The target is Single-stranded DNA-binding protein 2.

Target sequence: MNETIVCVVGNVATRPVYRELASGASARFRLAVTSRYWDREKSEWKDGHTNFFTVWANRALATNVGASLSVGDPVVVQGRLKVRTEAREGQNWTSADIDALAVGHDLSRGTSAFRRPSAKDGEAGVSPAARPEPNWETEPGSQPSVEHQPQPEPAGVT

Starting minibinder: QEEEELLREMRRENPEEFRGMARFWRSYFRGQLKDVENEEEFQAMKEGEMAFLRRFFAESGYSDEEIAALMELLRQMFIEVYEEKQ

Computed backbone of the complex, before any changes:
Amino acid sequence: MNETIVCVVGNVATRPVYRELASGASARFRLAVTSRYWDREKSEWKDGHTNFFTVWANRALATNVGASLSVGDPVVVQGRLKVRTEAREGQNWTSADIDALAVGHDLSRGTSAFRRPSAKDGEAGVSPAARPEPNWETEPGSQPSVEHQPQPEPAGVT
Amino acid sequence: QEEEELLREMRRENPEEFRGMARFWRSYFRGQLKDVENEEEFQAMKEGEMAFLRRFFAESGYSDEEIAALMELLRQMFIEVYEEKQ
Repeated sequence: MNETIVCVVGNVATRPVYRELASGASARFRLAVTSRYWDREKSEWKDGHTNFFTVWANRALATNVGASLSVGDPVVVQGRLKVRTEAREGQNWTSADIDALAVGHDLSRGTSAFRRPSAKDGEAGVSPAARPEPNWETEPGSQPSVEHQPQPEPAGVT
Repeated sequence: QEEEELLREMRRENPEEFRGMARFWRSYFRGQLKDVENEEEFQAMKEGEMAFLRRFFAESGYSDEEIAALMELLRQMFIEVYEEKQ
């Protein structure tokens, strides 16, 4: 009951690596989380320390992480944190592991091309008028982006 | 060298992914170098960071060939970031 649940924001530091475990497919990657602070003397944001986490993903999340994340990508990770210190090769090595529940691109830092799974689920192909669209016209602080969804761009060799 | 060929292949295969990786590591190095004031501190920091990153990638599932290529790229990038601060 005393699990540490975290939501961390950072950058993918290594390419996801896949492994077959007894419990199914697993993937892991390293995540860099750098604190930021305002430097009053120079009137600018500066980077503080960087924590490295190992993020573990299982089953479908493992596959989707591998298909979606590249080194450097800004991400949000929610999951269970475990911290461990080991002596390795004459050094103390502290590792912080996150068993991920969710991983997503941090859209405050850029865009992401979302692809639905191949199976059609969730909506069951029904979209009756009983499901009204949000009306964004009465709140002029935002514009709907639905009509200008980016098309997937081909990898450009042609 | 095989390292240079691997780096060229990585860049050609997915140029935007390669640029994102480069942007991330340059940003990381700027943070590591922010308080470095002289050549002696720079050389000590460079040695420590390169040793750390070599182990970091080895423990992250990279092959020896990939590590050698990445470390060459990242060493040059570390130097470039320091020179930009001058």

Every complex here is a computed model, and every binding outcome is a prediction drawn from those models rather than a measurement.

What happens when the binder takes the mutations R55Y, E59Q and S60D in helix 3? R55 grazes target E89, E59 has a backbone hydrogen bond to target R28 and a salt bridge with R88, and S60 touches target T14 and hydrogen-bonds to R30. The candidate scores far below the starting design, which remains the reference for comparison. No reliable pose emerges, perhaps because polar contacts are disrupted.

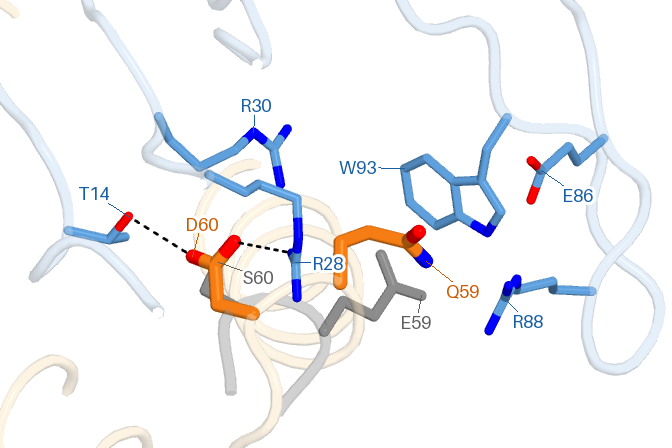
S60D and E59Q near target T14, R28, R30 and R88, with old side chains gray, new ones orange and target residues blue. Dashes in these pictures mark polar contacts in a single prediction; the discussion ignores those that don't recur across predictions.

How about E17L and F24L in helix 2, with F56A in helix 3? E17 hydrogen-bonds to target S70, F24 lies against target N11, A13, A32 and G72, and F56 covers target A13, T14, R30 and F52. By the score, this candidate is far inferior. Its placement is uncertain, and removing two aromatic rings may leave the interface underfilled.

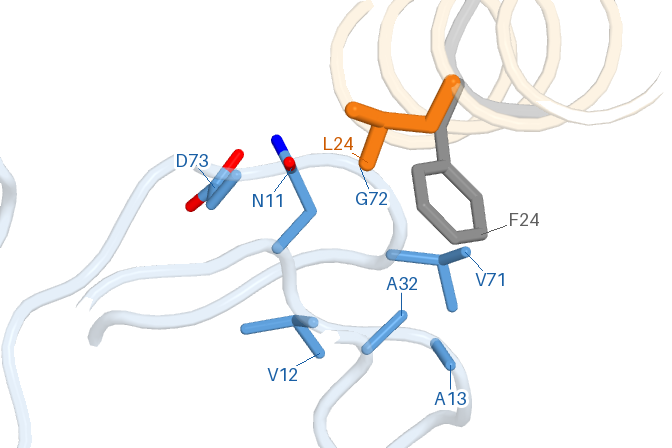
F24L, overlaid on the earlier pose, near target N11, A13, A32 and G72.

What does F56M do alone, replacing the ring against target A13, T14, R30 and F52? It scores above the reference and takes its place. M56 keeps target T14, R30 and F52, while R30 trades its hydrogen bond with binder S60 for a salt bridge with binder E59. A flexible hydrophobic chain probably fits this patch more easily than a rigid ring.

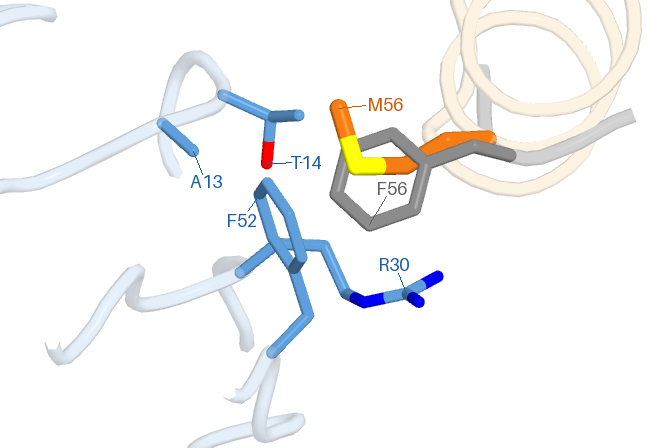
F56M among target A13, T14, R30 and F52.

Where do M21Q, Y62F and E66D lead? M21 in helix 2 touches target V71, loop residue Y62 contacts target T14 and R15 and hydrogen-bonds to the latter's backbone, and E66 in helix 4 pairs with that arginine's charge. The result falls far below the reference, without a dependable pose. Losing a hydroxyl and shortening an acid could loosen the hold on target R15, although M21Q may also matter.

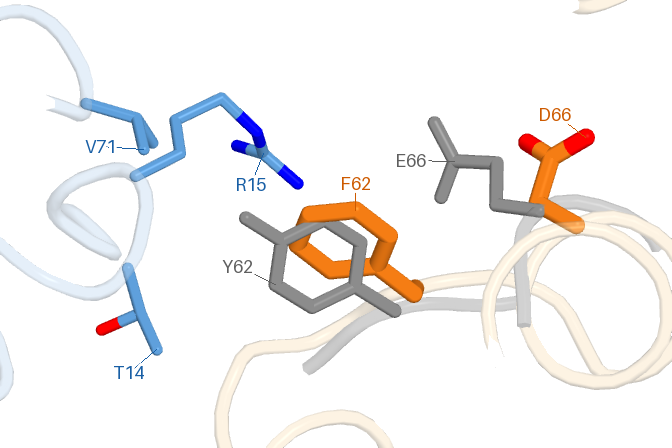
Y62F and E66D beside target T14, R15 and V71.

Binder F52, in helix 3, rests against the target's own F52, so what follows from F52V? The candidate is inferior by the score. Valine makes no lasting target contact, presumably because it is too short to reach the opposing ring.

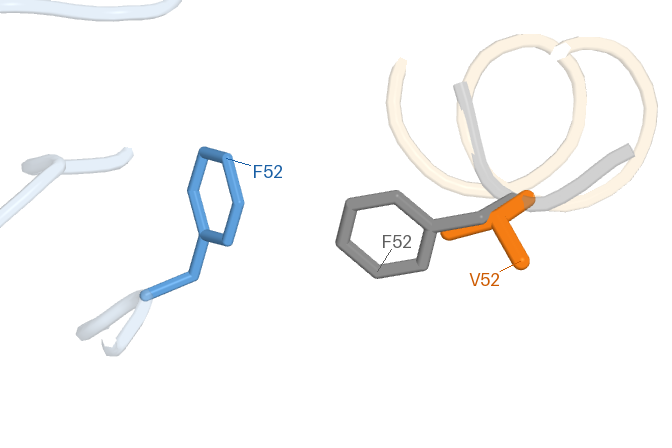
Binder mutation F52V opposite target F52.

What if helix 3 receives R55M, F57A and E59L? In the reference, R55 leans on target W93, F57 meets target T14, and E59 engages target R28 and R30. This combination scores far below it, and the model cannot place the binder with confidence. Leucine cannot form the salt bridge and alanine offers little packing, so either loss might contribute.

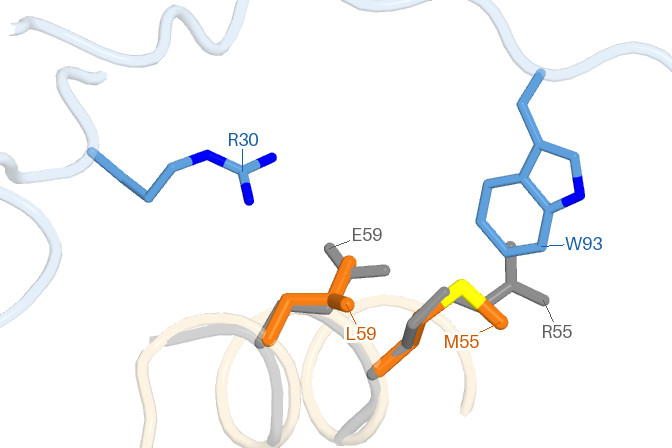
E59L and R55M, superimposed on the earlier pose, with target R30 and W93.

How do E17D and S27L in helix 2 fare alongside loop mutation G61A? E17 sits against target S70, while S27 and G61 only brush target D47 and R15, respectively. The score rates the candidate far inferior. No settled pose is available to show which mutation is responsible.

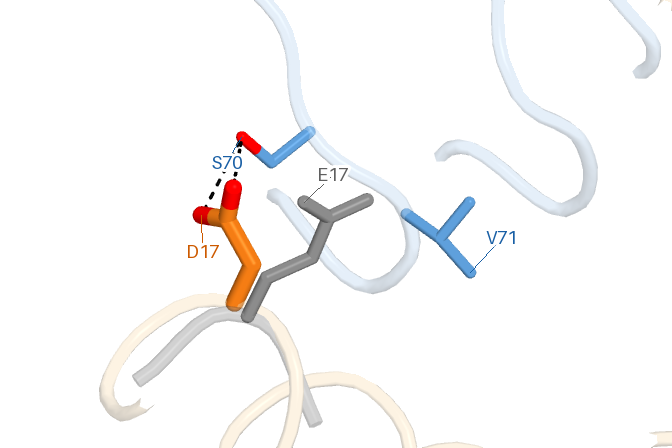
E17D next to target S70 and V71.

And K34I in helix 2, with M56F and F57I? K34 contacts target Y37, M56 meets target T14, R30 and F52, and F57 also touches T14. The candidate scores far below the reference. I34 merely skims target K46 and I57 target T14, while F56 keeps methionine's partners. Binder E17 loses target S70, and binder Y62 loses target T14 and its hydrogen bond to R15. Restoring the ring at 56 probably adds to a broader loss of fit.

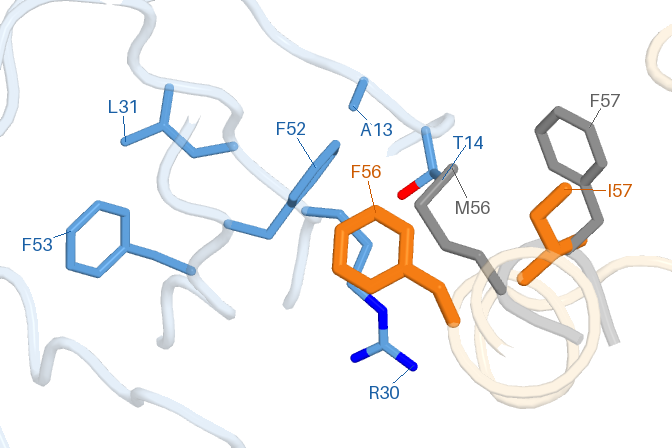
M56F and F57I near target A13, T14, R30 and F52.

What comes of E16K, W25Y and G61E? E16 in helix 2 has no stable target partner, W25 further along touches target A13, and G61 grazes target R15. Superior by the score, this candidate becomes the reference. K16 brushes target S70 and D73, Y25 hydrogen-bonds to the backbone of target A13, and E61 lies against target V17. Binder E17 shifts from target S70 to V71 and a salt bridge with R15, while binder F24 loses target A13 and G72. The added bonding and packing plausibly help, but no mutation can take individual credit.

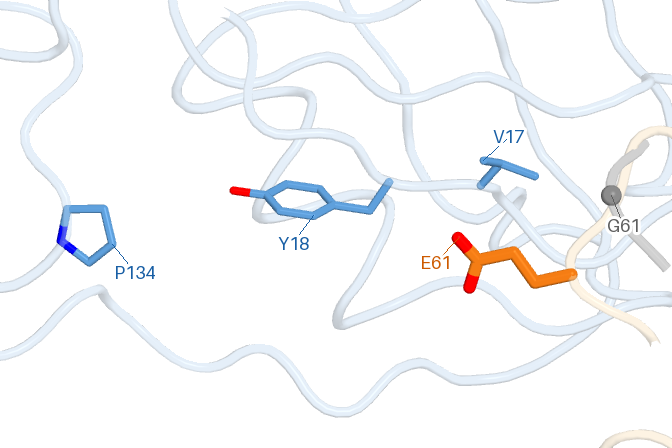
G61E with target V17, Y18 and P134.

How does the binder respond to N14K, E61I and Y62F, all in loops? N14 lightly touches target R15, E61 contacts target V17, and Y62 rests on target R15. It scores far below the reference. K14 and F62 both meet target R15, I61 keeps target V17, and binder E17 and F24 regain target S70 and A13. These contacts do not explain the drop, though adding positive charge and removing an acid near an arginine could be unfavorable.

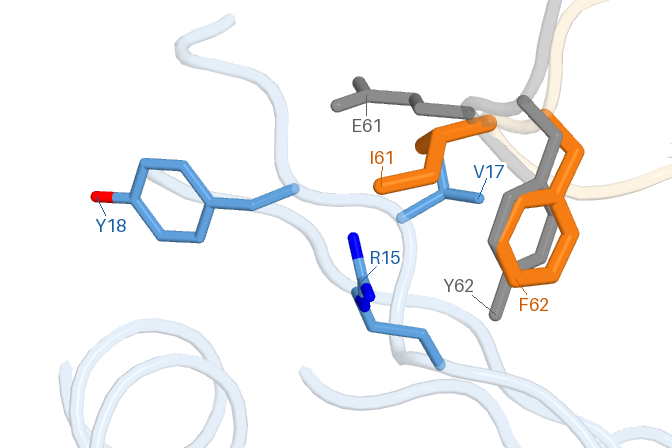
E61I and Y62F beside target R15, V17 and Y18.

What should we expect from K16G, F57L and E61P? K16 skims target S70 and D73, F57 now just reaches target A13, and E61 touches target V17. The candidate is far inferior by the score. G16 and L57 hold no steady target contact and P61 moves to target R15, although binder F24 recovers target A13. Glycine may destabilize the helix, and proline may constrain the loop.

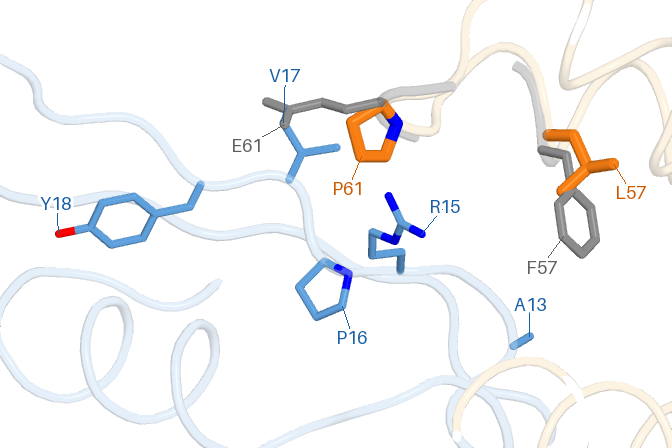
E61P and F57L near target A13, R15 and V17.

What about E17Q, F52Q and Y62W? E17 pairs with target R15 and touches V71, binder F52 meets target F52, and Y62 contacts target R15. Together they score far below the reference. Q17 hydrogen-bonds to target S70, Q52 and W62 retain their predecessors' partners, and binder F24 regains target A13 and G72. The cost may lie in the missing salt bridge, or in setting a polar amide against an aromatic ring.

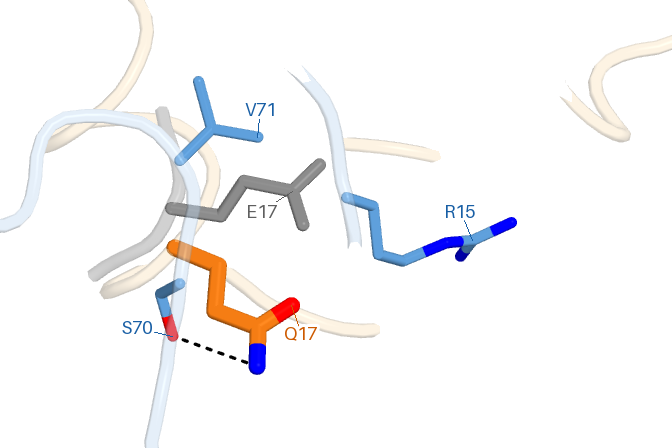
E17Q among target R15, S70 and V71.

Where do E17R, F24Y and F57A leave the design? E17 engages target R15 and V71, F24 sits on target N11 and A32, and F57 brushes target A13. It ends up far inferior by the score, with no trustworthy pose. Repulsion from target R15, a crowded hydroxyl at 24 and lost bulk at 57 are all possible causes.

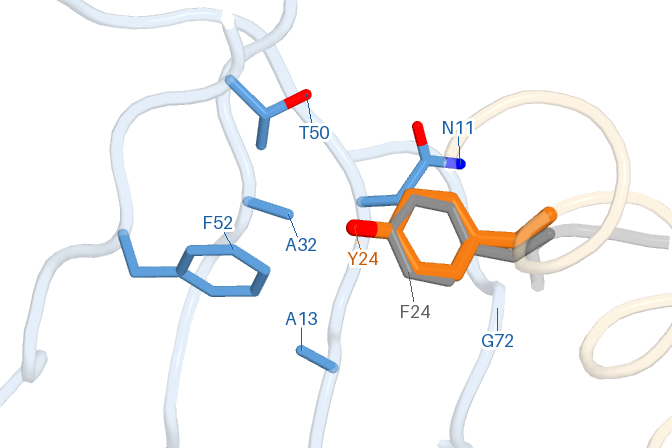
F24Y surrounded by target N11, A13, A32 and G72.

What is the effect of G31N in helix 2, N38T in a loop and S60A in helix 3? Neither G31 nor N38 has a consistent target contact, whereas S60 now hydrogen-bonds to the backbone of target R15. The candidate scores above the reference, and all three mutations are kept. N31 meets target D47 and hydrogen-bonds to the G48 backbone, A60 settles against target T14, and T38 still lacks a target partner. Binder E17 leaves target R15 and V71 to hydrogen-bond with S70, and binder F24 regains target A13. A wider interface and snug packing at 60 may share the credit.

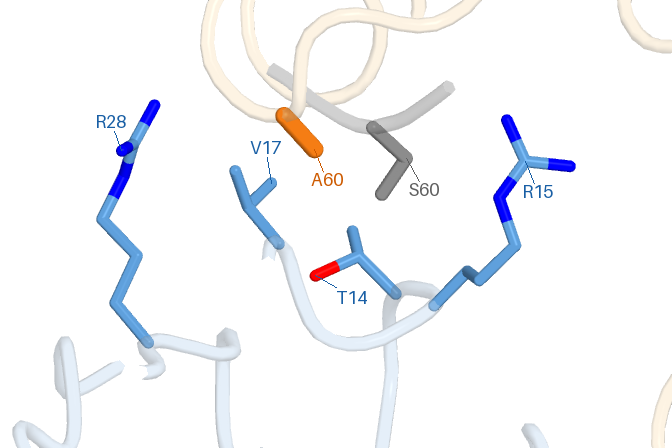
S60A with target T14, R15, V17 and R28.

How does G20N compare, at a helix 2 position that grazes target V71 and G72? It scores about level with the reference, so G20 stays. Asparagine makes the same faint contacts, which suggests its side chain adds little.

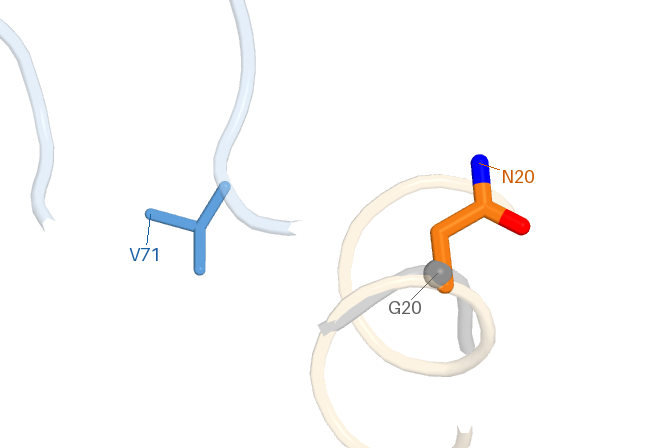
G20N beside target V71.

The best design therefore carries E16K, W25Y, G31N, N38T, F56M, S60A and G61E. It scores far above the start, and its interface is predicted with confidence.

Final sequence: QEEEELLREMRRENPKEFRGMARFYRSYFRNQLKDVETEEEFQAMKEGEMAFLRRMFAEAEYSDEEIAALMELLRQMFIEVYEEKQ

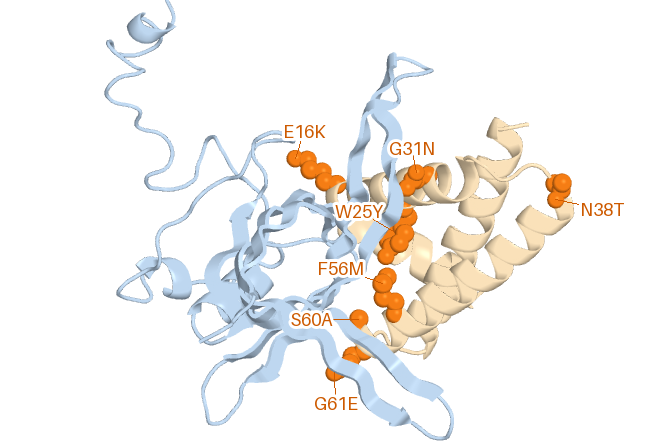
The final complex, with the target pale blue, the binder pale orange and side chains that differ from the start as orange spheres.

What, then, does this target want? The predictions favor a hydrophobic center: binder M21 on target V71, F24 on target N11, A13, A32 and G72, and the rings of Y28 and F52 on target F52. Flexible M56, bulky F57 and small A60 gather around target T14.

Around that center, they favor polar groups with specific partners. Binder Y25, N31, K34 and Y62 hydrogen-bond to the target backbone at A13, G48, D47 and R15, respectively, and E17 bonds to target S70. Binder glutamates face the target's arginines, with E59 at R30, E61 at R19 and R28, and E66 at R15.

Single mutations argue against valine at binder position 52 and favor methionine over phenylalanine at 56. Less certainly, because the mutations come in groups, the predictions discourage replacing binder F24, F57 or Y62, and shortening, neutralizing or reversing the charge of the interface glutamates.